Interviewer: This site mixes aromatic and aliphatic side chains with charged and polar ones, across helices, strands and loops. How does a nanobody cover the greasy parts without stranding a charge? The target is the bacterial protease synthase and sporulation negative regulatory protein PAI 1.

Target sequence: MSVSLRELTVADAAVLRNISIATFTETFADSNSTADMALYIAQRFSEDQLAQELANPESFFYTAEVQGQTVGYLKLNTGGAQTEPQQENALEIERIYVLGTHYGHGVGQALYQHALTIANQRAASYIWLGVWEHNHRALRFYQKNGFTAFGQHIFRLGDDEQTDILMKHDLNH

Starting nanobody: QVQLQESGGGLVQAGGSLRLSCAASGSISSRYYVGWYRQAPGKQREFVAISKGEIISYAGSVKGRFTISRDNAKNTVYLQMNSLEPEDTAVYYCNVMGRRRDYWGQGTQVTVSA

Here is the predicted structure of the unmutated complex.
């Protein structure tokens, strides 16, 4: 089964919206009402918001396609678009998602390998991401791929705290 | 243990202005989505405005009249509402989206009289 990747432009906001909604829905629909899901979709995935993201020259989006079907997507950031203070030329994987119908078909690996290709093409000093501290499968996956923890981000509101582990993979030059 | 607290609502005549504030009890850096939502009597809650970093988006019904902004030093999000219409009458809610859950304020009433 062949996986093909395509870079998105501002003209692709609807394509990005559709795959973003599909992957978000798979993750959160079982724990939310239909009304709440509609609210979250309107909040996170308006075409206007996604068009603004696509127009940012420091953000890069790709879809993964299998037999003409969009089954996953990738968002990469560099420079000031990165969600944490980092070196200007570092590359962040902000979003990497695959539809459940295509788990175990190499789509996630294809998206990740593409992120590495882009990082090398741009001469990035490292590629990095944040992983929720309790997502042990993702932590193990990135450790296996040469990532190491190098920091953390703590989101705090009142007494509630959520921690992401910042992981990076240094790239040679 | 108040996480988000809205203020600035009230009664205003059509064509008037109000500025809503949402004070957060912790850091709301530009990396997180913050937003304003509203719920009119008998209707579902609806999106009004959202901000994350340089990205700002508005519901079509308020675009050009409302402005979302934030003051990170004060952990506060604002909604400037100009050219108010009776159809803007609602309870307005502040929202901050965390990684695994979102957070809502208690809401502040805005009433726009003809």
């Amino acid at each position: 089964m062949s996986v093909s990747l395509r870079e998105l432009t501002v003209a692709d906001a609807a394509v990005l919206r559709n795959i973003s909604i599909a992957t978000f829905t798979e993750t959160f629909a079982d724990s939310n009402s239909t009304a709440d899901m509609a609210l979250y979709i309107a909040q996170r995935f308006s075409e206007d918001q996604l068009a603004q993201e696509l127009a940012n020259p420091e953000s890069f989006f790709y879809t993964a396609e299998v037999q003409g079907q969009t089954v996953g997507y990738l968002k990469l950031n560099t420079g000031g678009a990165q969600t944490e203070p980092q070196q200007e030329n570092a590359l962040e994987i902000e979003r990497i998602y695959v539809l459940g119908t295509h788990y175990g078909h190499g789509v996630g690996q294809a998206l990740y390998q593409h992120a590495l290709t882009i990082a090398n093409q741009r001469a990035a000093s490292y590629i990095w991401l944040g992983v929720w501290e309790h997502n042990h499968r993702a932590l193990r996956f990135y450790q296996k791929n040469g990532f190491t923890a190098f920091g953390q981000h703590i989101f705090r509101l009142g007494d509630d705290e959520q921690t992401d582990i910042l992981m990076k993979h240094d790239l040679n030059h | 243990q108040v996480q988000l607290q809205e203020s600035g609502g009230g009664l205003v005549q059509a064509g008037g202005s109000l500025r809503l504030s949402c004070a957060a009890s912790g850091s709301i850096s530009s990396r997180y989505y913050v937003g304003w939502y509203r719920q009119a009597p008998g209707k579902q809650r609806e999106f009004v405005a959202i901000s994350k970093g340089e990205i700002i988006s508005y519901a079509g019904s308020v675009k050009g009249r409302f402005t979302i902004s934030r003051d990170n030093a004060k952990n506060t999000v604002y909604l400037q509402m100009n050219s108010l219409e009776p159809e803007d009458t609602a309870v307005y809610y502040c929202n901050v989206m965390g990684r695994r859950r979102d957070y809502w304020g208690q809401g502040t009433q805005v009433t726009v009289s003809a």

Designer: It has to match the chemistry patch by patch. Every structure and outcome here is a computed prediction, untested by experiment. Numbering runs sequentially along each chain, not by an antibody scheme.

Interviewer: With the starting design as the baseline, does the I28T/Y32F/M97H variant enhance binding?

Designer: No, it is predicted to reduce binding. In the baseline, binder Y32 in CDR1 hydrogen-bonds to target H153 and lies against F155, M97 in CDR3 touches target Q43 and R44, and I28 has no steady partner. The variant has no reliable placement, so I can't apportion blame.

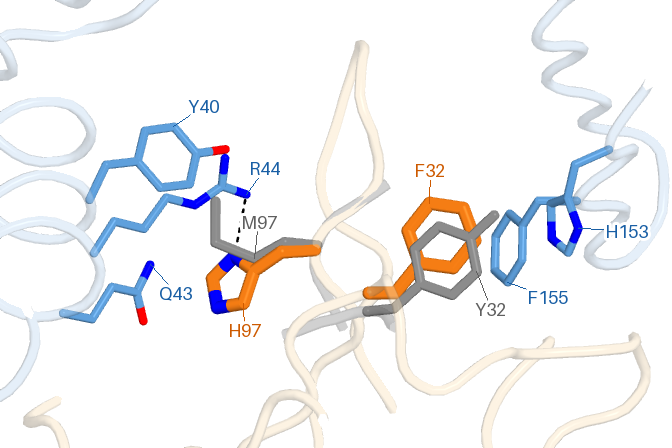
Binder edits M97H and Y32F near target Q43, R44, H153 and F155, with old side chains gray, new ones orange and target residues blue. In every panel, a dashed line is a polar contact in that particular model; some don't hold up in repeat predictions, and the text doesn't count them.

Interviewer: Does Y32N/I56E/R100P impair binding?

Designer: Yes, predicted binding is badly impaired. The edits remove binder Y32's ring, put a charge at CDR2 position 56, whose backbone bonds to target Q52, and replace the CDR3 arginine resting on target W132 and Q162. Proline may also constrain that loop, but the docking is too uncertain to say which matters.

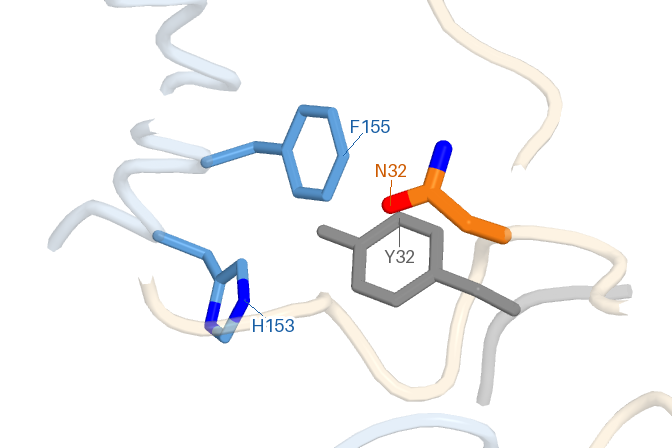
Binder edit Y32N beside target H153 and F155.

Interviewer: Might K52R be expected to bind more poorly?

Designer: Yes, poorer binding is expected. Binder K52 in CDR2 forms a salt bridge with target E94, close to the positive R95. Arginine keeps the charge, but its bulkier head may fit badly there. That is an inference, since the variant finds no dependable pose.

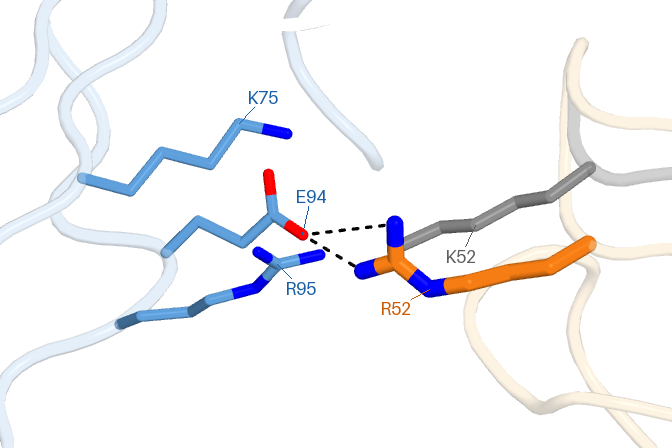
Binder edit K52R with target K75, E94 and R95.

Interviewer: Does G26L give better affinity than the baseline?

Designer: No, poorer predicted affinity. Binder G26 in CDR1 only grazes target R156 and L157. Leucine might crowd them or restrict the loop's backbone, though its placement is unresolved.

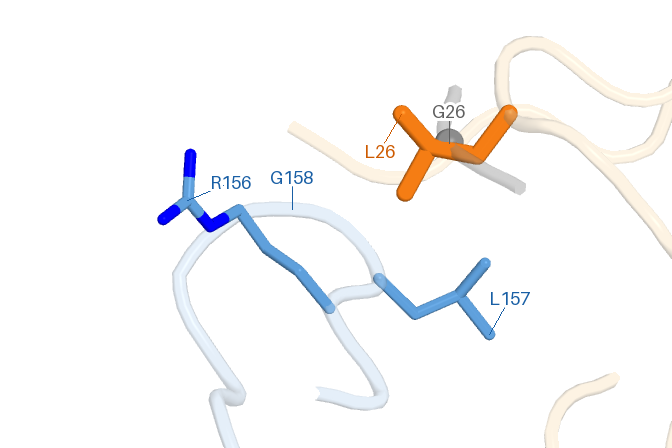
Binder edit G26L beside target R156, L157 and G158.

Interviewer: Does S57L disrupt association?

Designer: Yes, modelled association is disrupted. Binder S57 in CDR2 hydrogen-bonds to target D48, which leucine's side chain cannot do. No convincing complex emerges, but a hydrocarbon plausibly suits this polar patch poorly.

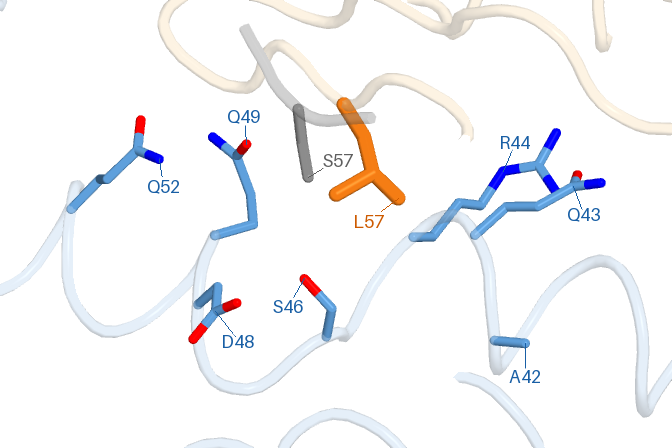
Binder edit S57L near target D48, Q49 and Q52.

Interviewer: Assess whether I55T/R100K/D102M damages binding.

Designer: It doesn't; predicted binding improves, and this becomes the baseline. Binder D102 in CDR3 touched only target Y40, whereas M102 nestles among F24, N32, D36, M37 and Y40. Binder position 100 leaves target W132 and Q162, and the backbones of K100 and M102 both bond to target N32. In CDR2, T55 gives up isoleucine's contacts with target Q52 and E53.

The pose shifts, bringing binder S27, I28 and S29 onto the target's H153 to F155 strand, while binder Y32 loses H153. Methionine seems better suited than aspartate to a largely greasy pocket bordered by an acid, but the edits share the credit.

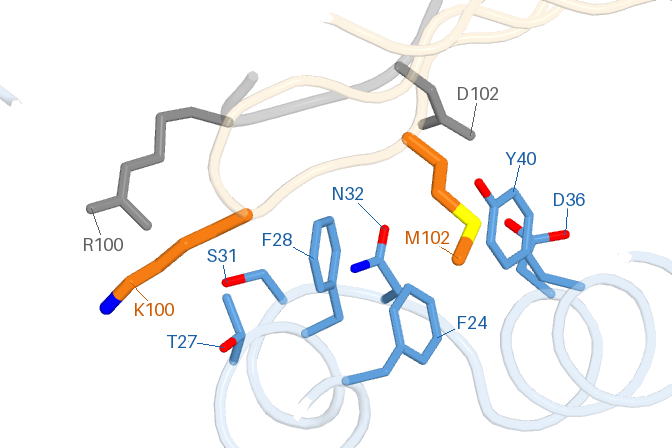
Binder edits D102M and R100K with target F24, F28, N32, D36 and Y40.

Interviewer: Does K100H enhance binding?

Designer: No, predicted binding is essentially unaltered, so lysine stays. Both residues bond to target N32 through their backbone, which probably explains why the swap matters little.

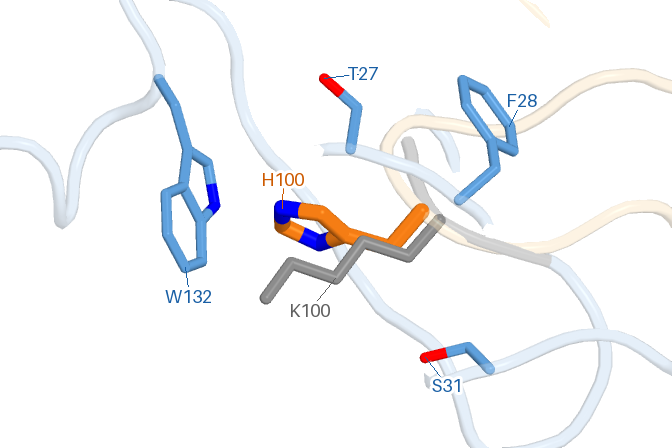
Binder edit K100H near target T27, F28, S31 and W132.

Interviewer: Does S29L/E54Y/M102K impair binding?

Designer: Yes, severely, in the prediction. Binder S29 had touched target H153, and E54 in CDR2 had skimmed target G80 and Q82. Both grow larger, while lysine brings a charge to M102's pocket. I suspect that charge, but the edits come together and leave no trustworthy structure.

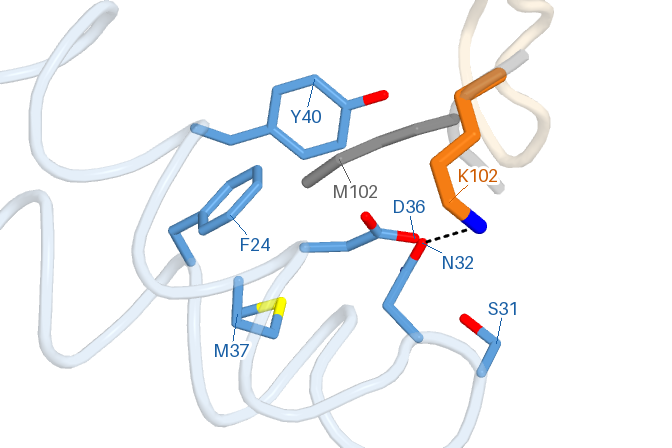
Binder edit M102K with target F24, N32, D36, M37 and Y40.

Interviewer: Might Y32Q be expected to bind more poorly?

Designer: No; it should bind better, and it is carried forward. Binder Y32 touched target F155 and hydrogen-bonded to D164. Glutamine keeps only the F155 contact, but binder R31 now forms a salt bridge with target D164, and binder S27 gains a bond to the target R156 backbone. Some contacts go, including binder Y103's bond to target D160. Perhaps the slimmer side chain lets CDR1 settle closer. The earlier phenylalanine and asparagine came with other edits on an older baseline, so they aren't clean comparisons.

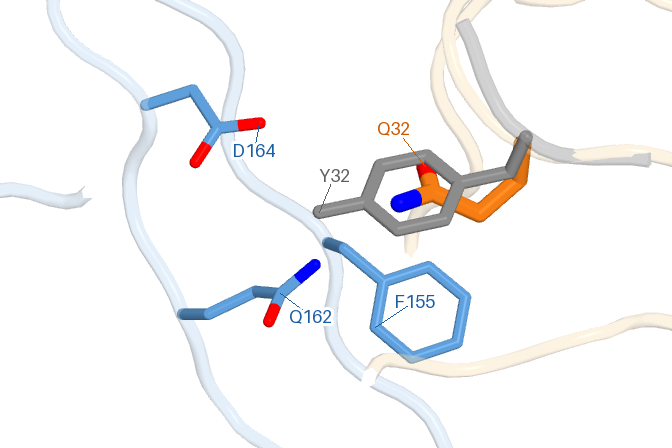
Binder edit Y32Q with target F155, Q162 and D164.

Interviewer: Does M97L give better affinity than the baseline?

Designer: Yes, better predicted affinity, so leucine is kept. Binder M97 by now lies against target F24, F28 and Y40; leucine retains F28 and Y40. Binder Y103 regains its bond to target D160, while binder R99 and W104 lose theirs to target D160 and D36. The contacts alone don't explain the gain, though a less flexible side chain may seat better against these rings.

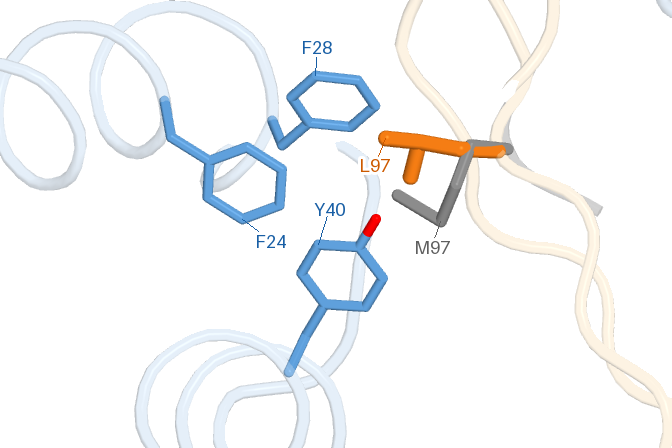
Binder edit M97L with target F24, F28 and Y40.

Interviewer: Does E54G/L97M/K100R disrupt association?

Designer: Yes, modelled association is strongly disrupted. Binder G54 loses glutamate's faint contacts, M97 trades target Y40 for F24, and R100 keeps the backbone bond to target N32. Elsewhere, binder M102 loses target M37, and binder Y103 loses its bond to the target L157 backbone. Undoing the leucine probably contributes, but these modest changes don't account for so large a drop.

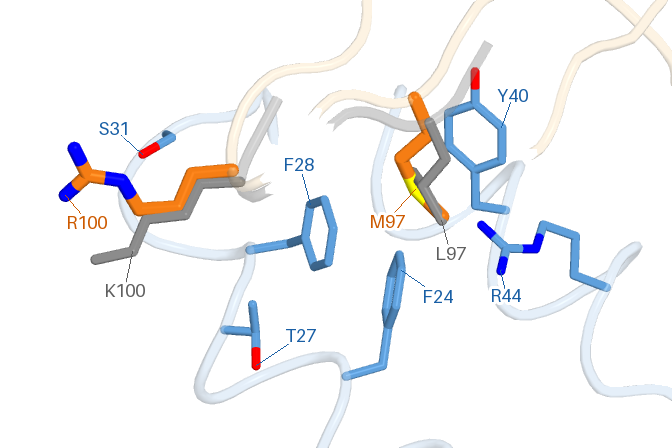
Binder edits L97M and K100R near target F24, F28, S31 and Y40.

Interviewer: Assess whether Y103S damages binding.

Designer: It does; predicted binding suffers. Binder Y103 in CDR3 lies along target L157 and D160, hydrogen-bonding to the first's backbone and to the second. Serine scarcely reaches L157. Binder R99 picks up bonds nearby, but these apparently can't replace tyrosine's ring and reach.

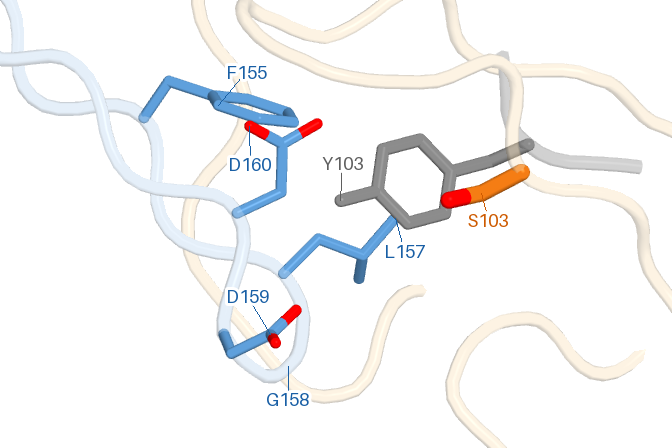
Binder edit Y103S beside target F155, L157 and D160.

Interviewer: Does S27W/S30Y/K100Y enhance binding?

Designer: No, it sharply reduces predicted binding. Binder S27 bonded to the backbone of target I154 and R156; tryptophan loses those bonds and leans on H153. Binder Y30 loses serine's slight contacts, while Y100 keeps its bond to target N32 and adds contact with F28. Losing the strand bonds is a likely cause, though it isn't isolated.

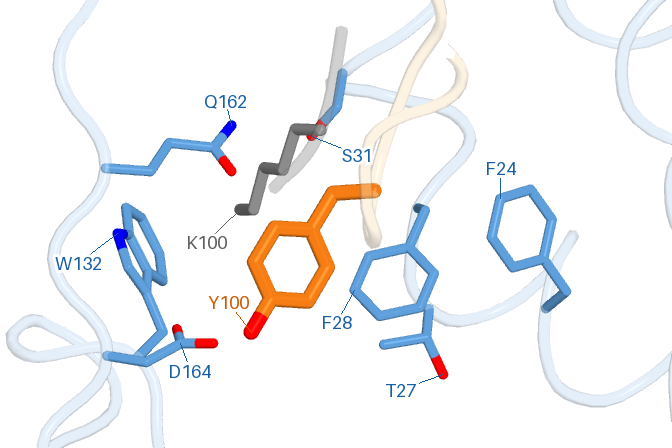
Binder edit K100Y near target F24, F28, S31 and W132.

Interviewer: Does M102E impair binding?

Designer: Yes, computed binding is impaired. Of methionine's pocket contacts, glutamate keeps only target M37. The backbone bond to target N32 goes, and the pose shifts. An acid beside target D36 and the aromatic rings is probably unwelcome, consistent with the weaker predictions for designs carrying aspartate or lysine here.

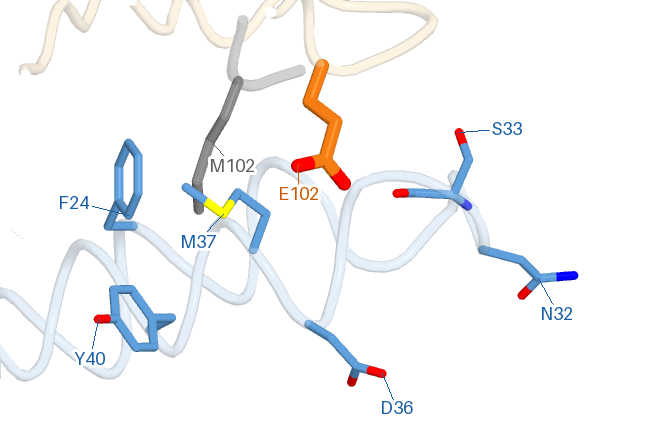
Binder edit M102E with target F24, N32, D36, M37 and Y40.

Interviewer: Might G98F be expected to bind more poorly?

Designer: Yes, much poorer binding is expected. Binder G98 in CDR3 just brushes target F28 and F155. Phenylalanine reaches target F155, L157 and D160 through Q162, but binder S29 and R31 lose target H153, and framework F47 loses its backbone bond to target Q43. The ring may wedge the partners out of register.

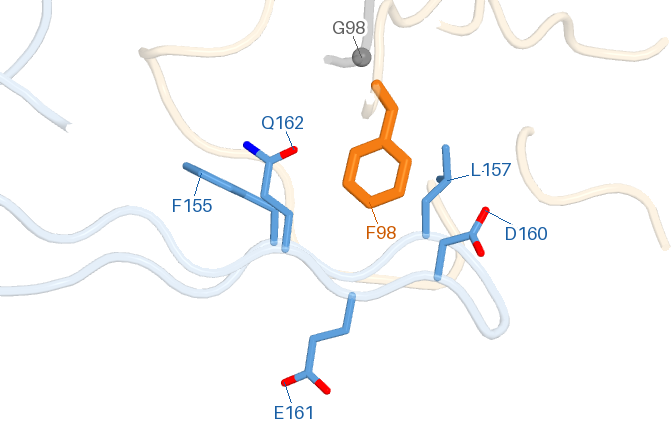
Binder edit G98F with target F155, L157, D160, E161 and Q162.

Interviewer: Which design is best overall?

Designer: The one carrying Y32Q/I55T/M97L/R100K/D102M. It is predicted to bind far better than the start, with a confidently modelled interface.

Final sequence: QVQLQESGGGLVQAGGSLRLSCAASGSISSRQYVGWYRQAPGKQREFVAISKGETISYAGSVKGRFTISRDNAKNTVYLQMNSLEPEDTAVYYCNVLGRKRMYWGQGTQVTVSA

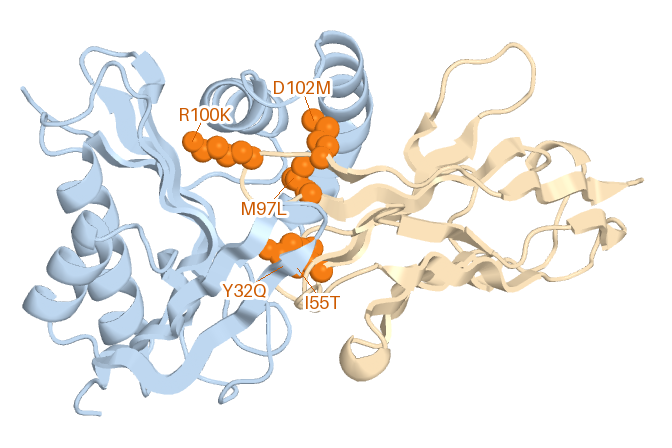
The whole final complex, with the target pale blue, the binder pale orange and side chains that differ from the start as orange spheres.

Interviewer: What does this target want from a binder?

Designer: The predictions favor uncharged, greasy side chains against its helices: binder L97 on target F28 and Y40, and M102 among target F24, M37 and Y40. Along the target's H153 to L157 stretch, they favor serine at binder 27 for backbone bonds, glutamine at 32, and tyrosine at 103, which also reaches target D160. Binder K52 and R31 pair with target E94 and D164, and polar S57 now bonds to target Q49 and Q52. Binder position 100 holds on through its backbone and accepts lysine or histidine.

They disfavor charge at binder 102, arginine at 52, leucine at 57, a short side chain at 103, and bulk in place of the glycines at 26 and 98, even where it adds contact.